# Nanobody edits against a Bacteroidota 4a-hydroxytetrahydrobiopterin dehydratase

The starting design is a nanobody modelled against a helical face of 4a-hydroxytetrahydrobiopterin dehydratase from Bacteroidota. All structures and binding outcomes here come from computation, not experiment.

Target: MYWNKEEEKISKEFTFKNFKEALNFVNQVGELAEAMNHHPDILLHDYKKVTISLTSHDKGHVTDRDHQLASKIDALV

Starting nanobody: QVQLQESGGGLVQPGGSLRLSCAASGSIASMNLLGWYRQPPGKQREWVATILSSGITLYADSVKGRFAISRDNAKNTVYLQMNDLKPEDTAVYYCNAESEDLDSWGQGTQVTVSS

The two are predicted to dock like this:
């Protein structure tokens, strides 16, 4: 599963077995984001799906830091 | 500023093991993100493993189940235990400590896996 690429962001949707596991993933992404001081948009929806969107707001486009965080988020699952 | 120095690289046969060490010049207890990267011959540097201050460890798919990252805050040292080494693991391995305002890299240690 690859991250969807757009001019201003990359995004990926993750699907889990249930709400609890989706919420656990959200918390893990949050910890990683705090450690990197680089924060994605996180949308938990449809009770077991999480959409992660990454961009560098100070730059207005996707940077190497977005790709670095995306790779580490992928490693959480 | 933290200075990082890797050691433990060398020549090893396929299937072998090595343990890399990364000594820091200062305390690593407060560093949020410690990790290992590698640069294979003729390729770009790639992420290998990360350990968070919380103790969470993350690994690139290519090394999951074979490599283990750890830290010893008392010795200000980060380790990478590399088992079941393959020719594809041949690279210069770099230790990294990162935060918003800091991005410190070691000088690298060569790991060569060849029969």
């Amino acid at each position: 599963m690859y991250w969807n690429k757009e001019e201003e962001k990359i995004s990926k949707e993750f699907t889990f077995k249930n709400f609890k596991e989706a919420l656990n993933f959200v918390n893990q992404v949050g910890e990683l984001a705090e450690a990197m001081n680089h924060h994605p948009d996180i949308l938990l929806h449809d009770y077991k799906k999480v959409t992660i969107s990454l961009t560098s707001h100070d730059k207005g486009h996707v940077t190497d830091r977005d790709h670095q965080l995306a790779s580490k988020i992928d490693a959480l699952v | 500023q933290v200075q990082l120095q890797e050691s433990g690289g060398g020549l090893v046969q396929p299937g072998g093991s090595l343990r890399l060490s990364c000594a820091a010049s200062g305390s690593i207890a407060s560093m949020n993100l410690l990790g290992w990267y590698r640069q294979p011959p003729g390729k770009q540097r790639e992420w290998v493993a990360t350990i968070l201050s919380s103790g969470i460890t993350l690994y690139a798919d290519s090394v999951k189940g074979r490599f283990a990252i750890s830290r010893d805050n008392a010795k200000n040292t980060v380790y990478l235990q590399m088992n079941d080494l393959k020719p594809e693991d041949t690279a210069v391995y770099y230790c990294n400590a990162e935060s918003e305002d800091l991005d410190s890299w070691g000088q690298g240690t060569q790991v060569t896996v060849s029969s």

Numbering is sequential along each chain. In CDR1, N32 lies against target A35, and L33 against target A35 and M36. In CDR2, L52 meets target E31 and L32, S54 hydrogen-bonds to target E31, and L58 covers target L32, A75 and L76. Framework Y37 hydrogen-bonds to target K72, while W47 rests on target K72 and A75. In CDR3, E98 forms a salt bridge with target R65, and E100 touches target N37.

All edits are to the nanobody. Each mutant is built from and compared with the parent, the best design up to that point.

## L33F/L52Y

Aromatic rings replace L33, which contacts target A35 and M36, and L52, which contacts target E31 and L32. Predicted binding is much weaker, and the mutant has no reliable placement. The rings may be too bulky against the helix, though their effects cannot be separated.

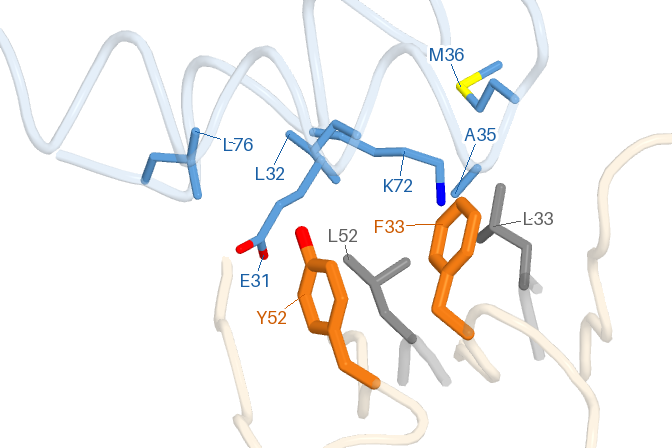
L33F/L52Y near target E31, L32, A35 and M36, with old side chains gray, new ones orange and target residues blue. Dashes in these pictures mark polar contacts in a single prediction; the discussion ignores those that don't recur across predictions.

## S54G/L58K

S54G removes the hydroxyl that bonds to target E31, and L58K puts a charge where leucine covers target L32, A75 and L76. Predicted binding weakens sharply, with no dependable pose. Either the missing hydrogen bond or a lysine on a nonpolar patch could be responsible.

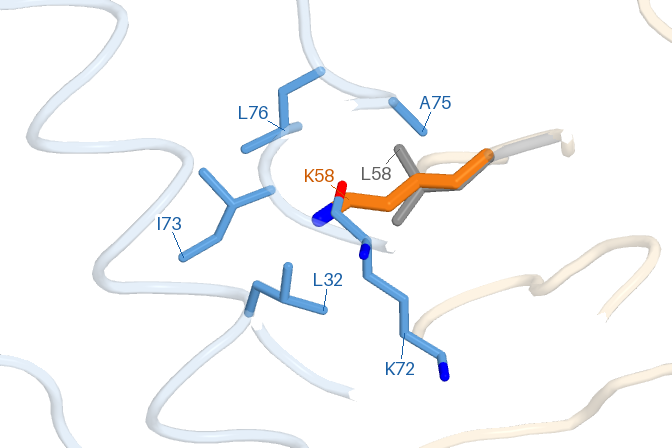
L58K overlaid on the parent's pose, near target L32, K72, A75 and L76.

## L52I

Leucine 52, against target E31 and L32, becomes its β-branched isomer. Predicted binding is stronger, and this mutant becomes the parent. I52 keeps those contacts and adds target A35, while L58 gains target K72. The closer nonpolar fit apparently outweighs the loss of the hydrogen bond from S54 to target E31.

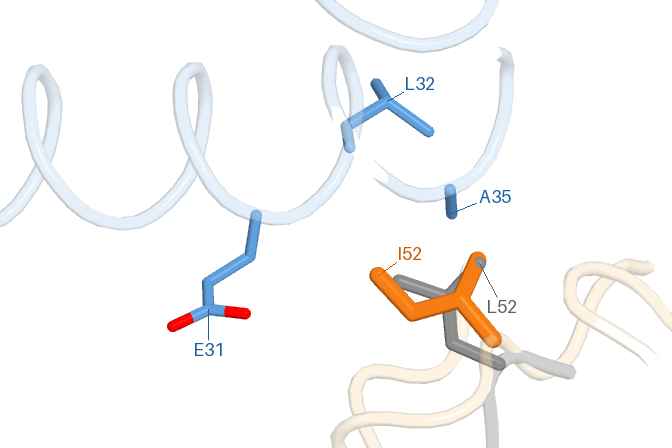
L52I with target E31, L32 and A35.

## L33F/S54K

Phenylalanine replaces L33 beside target A35 and M36, and lysine replaces S54 beside target E31. The result is far weaker predicted binding. F33 extends to target K72, and K54 touches target E31 without forming a salt bridge. N32 and K64 gain hydrogen bonds to the target backbone, but W47 and T50 lose target K72, and L58 loses target L32. One or both larger side chains may disturb the neighbouring packing.

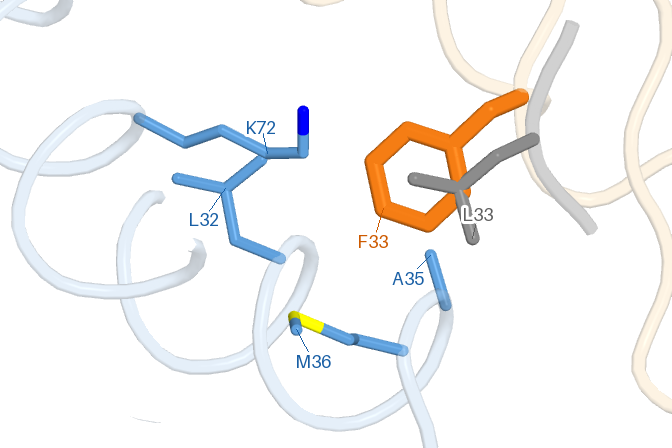
L33F with target L32, A35, M36 and K72.

## L33Y

Tyrosine alone replaces the leucine lying on target A35 and M36. Predicted binding is much weaker. Y33 keeps those contacts, reaches target K72 and hydrogen-bonds to the backbone of target L32, while N32 bonds to the backbone of target A35. However, the salt bridge from E98 to target R65 disappears, suggesting that the ring is accommodated at the expense of other interactions.

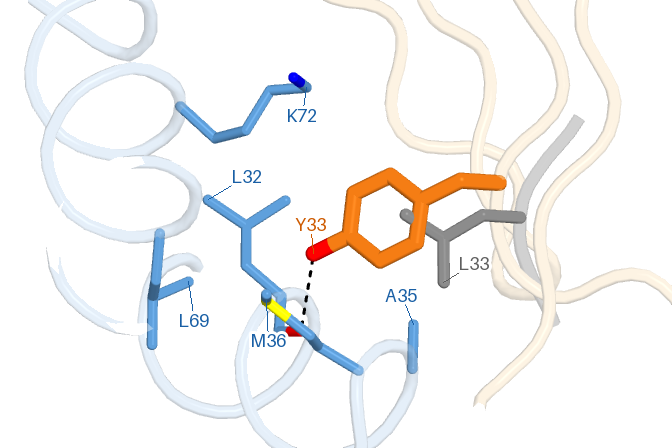
L33Y with target L32, A35, M36 and K72.

## I52Y/E98L

I52, against target E31, L32 and A35, becomes tyrosine, and E98, the partner of target R65, becomes leucine. Predicted binding drops steeply, and the complex cannot be modelled with confidence. Leucine cannot form the salt bridge and tyrosine may crowd the helix, so either could contribute.

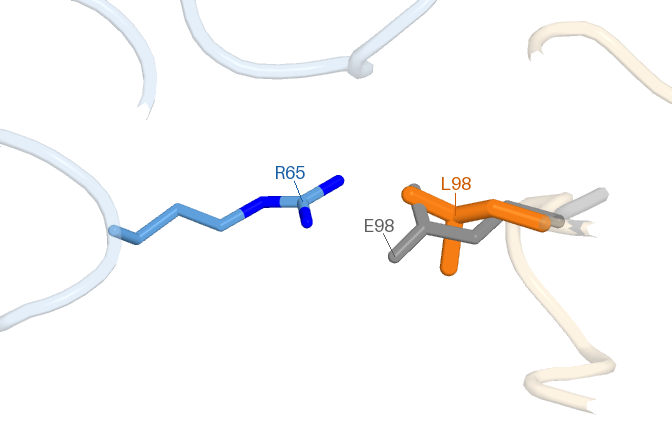
E98L overlaid on the parent's pose, near target R65.

## L33K

Lysine takes the place of L33 over target A35 and M36. The mutant has far weaker predicted binding and no well-defined pose. A positive charge probably suits neither these nonpolar residues nor the nearby target K72.

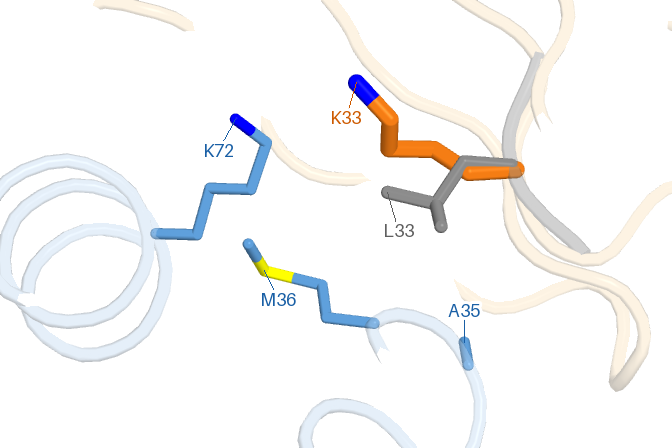
L33K overlaid on the parent's pose, near target A35, M36 and K72.

## L58S/Y59W

Serine replaces L58, which spans target L32, K72, A75 and L76, and tryptophan replaces Y59, which only grazes target A75. Predicted binding is much weaker, with no trustworthy placement. Losing leucine's broad nonpolar contact is a plausible cause, although tryptophan may also play a part.

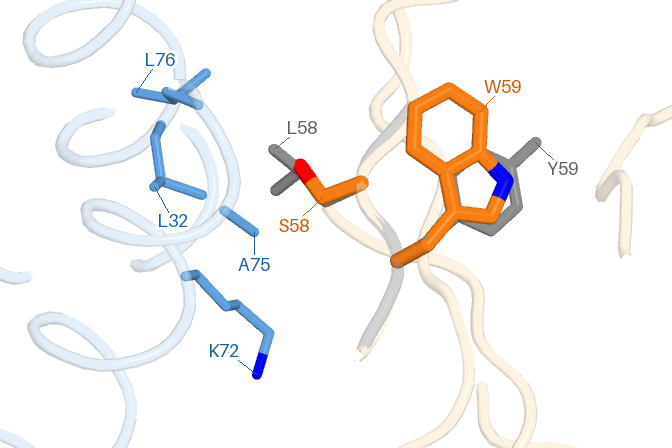
L58S/Y59W overlaid on the parent's pose, near target L32, K72, A75 and L76.

## L33N/I56E/Y59I

Polar side chains replace L33, on target A35 and M36, and I56, on target Q28 and E31. Y59, at the edge of target A75, becomes isoleucine. Predicted binding weakens greatly, and the pose is uncertain. N33 offers less nonpolar surface and E56 could repel target E31, but this mutant isolates neither effect.

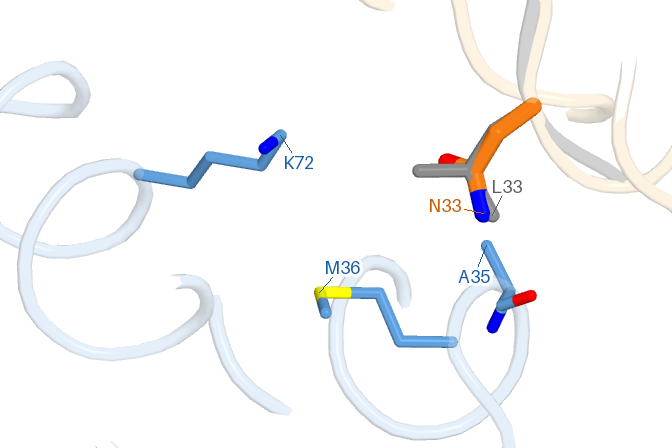
L33N overlaid on the parent's pose, near target A35, M36 and K72.

## L33R/I56S/Y59F

Arginine replaces L33 at target A35 and M36, serine replaces I56 at target Q28 and E31, and Y59 loses its hydroxyl near target A75. Predicted binding is far weaker, and no reliable pose emerges. Arginine may be as unsuitable as lysine here, though the other edits confound the comparison.

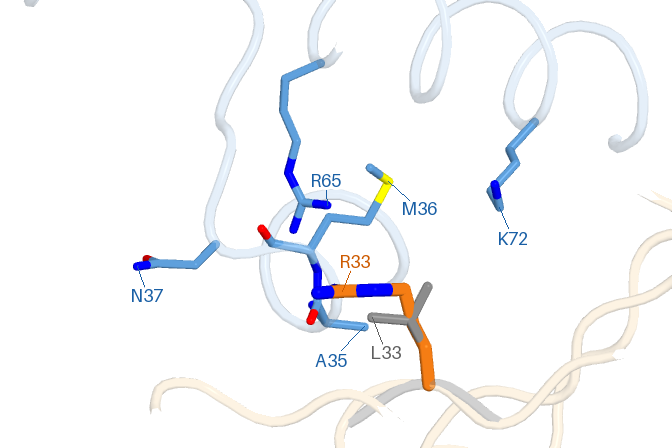
L33R overlaid on the parent's pose, near target A35, M36, R65 and K72.

## L33N

Asparagine replaces L33, the contact for target A35 and M36, this time alone. Predicted binding is weaker. N33 only brushes target A35, M36 and K72, and T50 loses target K72. An amide of similar size seems a poor substitute for leucine's nonpolar surface. The loss is smaller than with L33N/I56E/Y59I, implying that at least one of those other edits adds a cost.

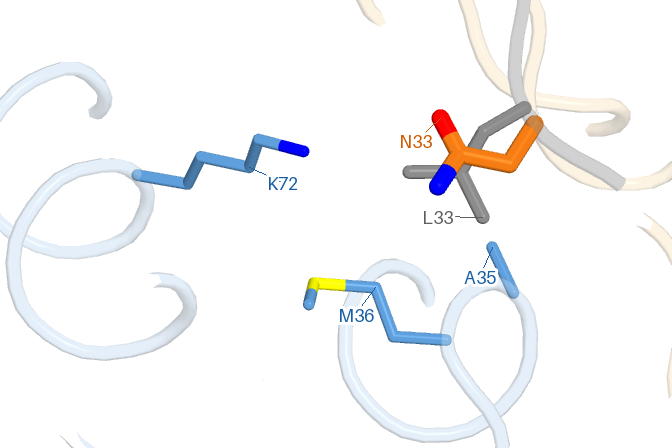
L33N with target A35, M36 and K72.

## N32Y

N32, which rests against target A35, becomes tyrosine. The mutant's predicted binding is weaker. Y32 contacts the same alanine and gains no new partner, so the contacts do not explain the decline.

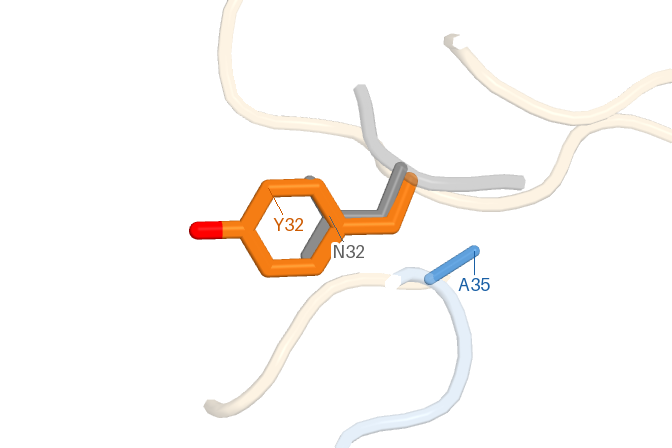
N32Y with target A35.

## N32S/T50S

Serines replace N32, beside target A35, and T50, beside target K72. Predicted binding is stronger, and both edits enter the parent. S32 retains its contact with target A35 and hydrogen-bonds to that residue's backbone. S50 makes only slight contact with target K72, to which Y37 now hydrogen-bonds, while L33 loosens from target M36. The smaller side chains may make room for these hydrogen bonds, but neither edit can be credited alone.

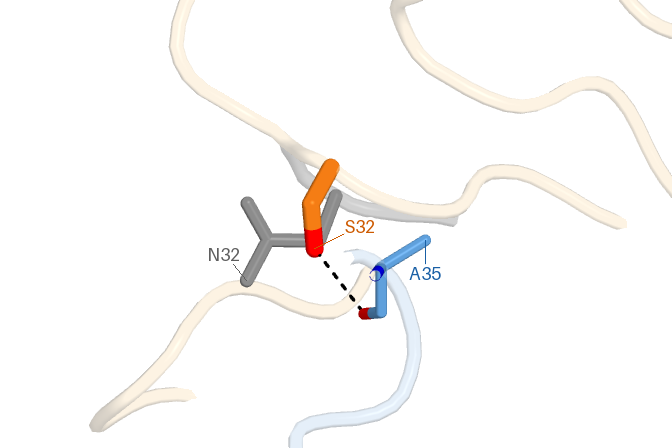
N32S with target A35.

## I56L/T57I/Y59V

These CDR2 edits change I56, which contacts target Q28 and E31, T57, which has no consistent contact, and Y59, which skims target A75. Predicted binding strengthens, making this mutant the parent. L56 switches to target L76, while I57 still has no stable partner and V59 remains marginal. The leucine-to-leucine contact is a plausible source of the gain, though indirect effects of the other edits are possible.

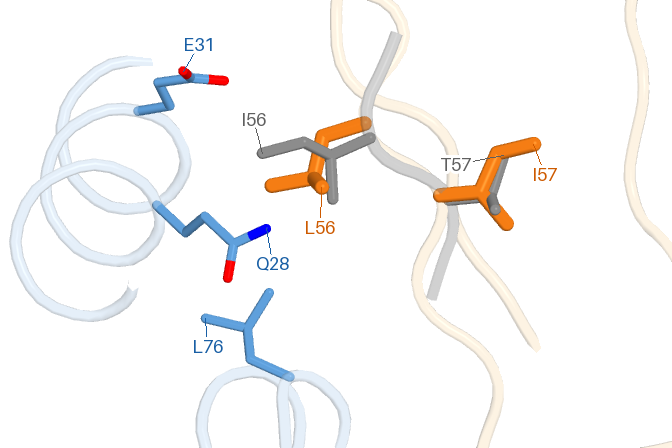
I56L/T57I with target Q28, E31 and L76.

## L33I/S54I

Isoleucines replace L33, now in light contact with target A35, M36 and K72, and S54, which again hydrogen-bonds to target E31 in this parent. Predicted binding is much weaker. I33 sits against target A35 and M36, and I54 touches target E31 but cannot make the side-chain hydrogen bond. I52 loses target E31 and A35, and L56 loses target L76, suggesting that the pair unsettles CDR2.

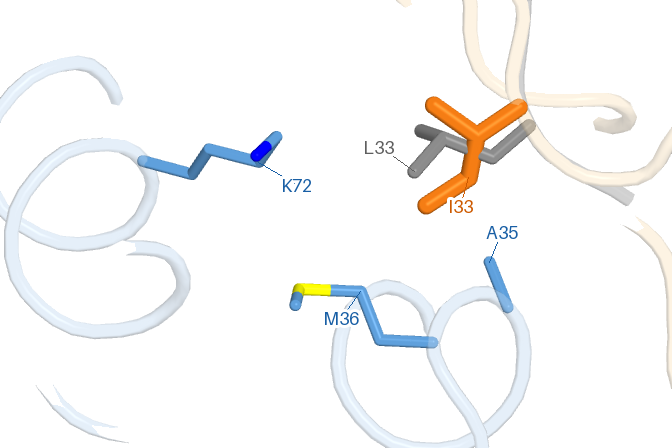
L33I with target A35, M36 and K72.

## L58W

Tryptophan replaces the leucine covering target L32, K72, A75 and L76. A large loss of predicted binding follows, and the mutant has no dependable placement. Since tryptophan is also hydrophobic, this site probably requires a particular size and shape as well.

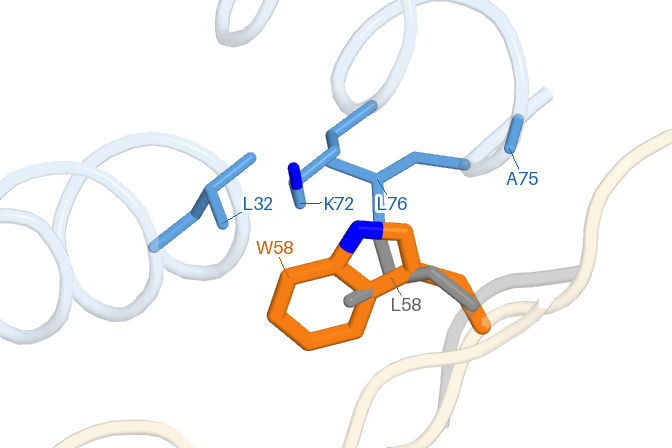
L58W overlaid on the parent's pose, near target L32, K72, A75 and L76.

## S32Q/S50F

Glutamine replaces S32, which bonds to the backbone of target A35, and phenylalanine replaces S50, which lightly touches target K72. Predicted binding is far weaker. F50 lies against target K72, L33 firms up against target A35, and W47 hydrogen-bonds to target S71. Q32 touches target A35 without the hydrogen bond, however, and E98 loses its salt bridge to target R65. The added bulk may shift the nanobody away from these polar partners.

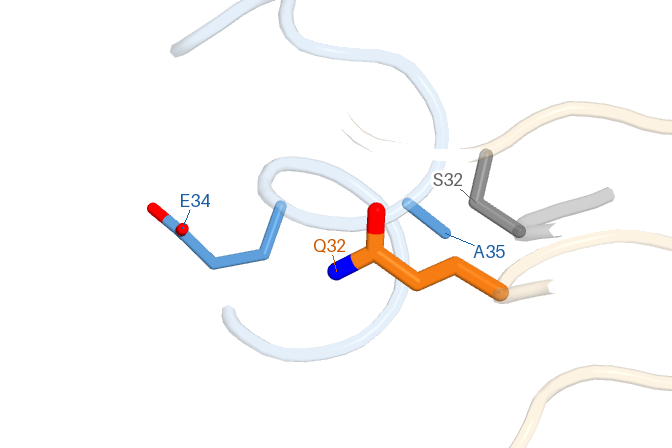
S32Q with target E34 and A35.

## The final design

The best design carries N32S/T50S/L52I/I56L/T57I/Y59V. Its predicted binding is much stronger than that of the starting design, and its interface is modelled with moderate confidence.

Final nanobody: QVQLQESGGGLVQPGGSLRLSCAASGSIASMSLLGWYRQPPGKQREWVASIISSGLILVADSVKGRFAISRDNAKNTVYLQMNDLKPEDTAVYYCNAESEDLDSWGQGTQVTVSS

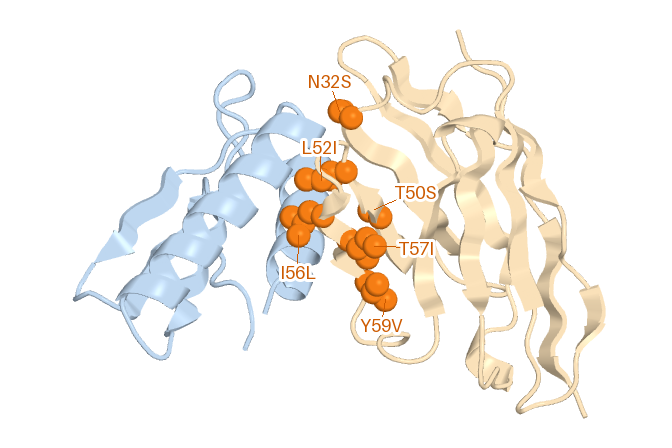
The final complex, with the target pale blue, the nanobody pale orange and side chains that differ from the start as orange spheres.

## What the predictions favor

The predictions favor medium-sized aliphatic side chains over the target's nonpolar helical surface. Nanobody I52 meets target E31, L32 and A35, L56 meets target L76, and L58 spans target L32, K72, A75 and L76. Framework W47 lies alongside, on target S71, K72 and A75. Leucine remains preferred at nanobody position 33 despite its light final contacts, since every mutant altering it has weaker predicted binding.

Polar interactions complete the modelled interface. Nanobody S32 and K64 hydrogen-bond to the backbones of target A35 and A75, respectively. S54 bonds to target E31, Y37 bonds to target K72, and E98 pairs with target R65. The favored pattern has small side chains at nanobody positions 32, 50 and 54 and an acid at 98, although much of that evidence comes from combined edits.

The predictions disfavor aromatic rings at nanobody positions 32, 33 and 58, and probably at 50 and 52. They also disfavor charged or polar replacements for L33 and, less directly, L58. A new contact is not enough on its own, as several mutants gain one while losing existing packing or the salt bridge to target R65.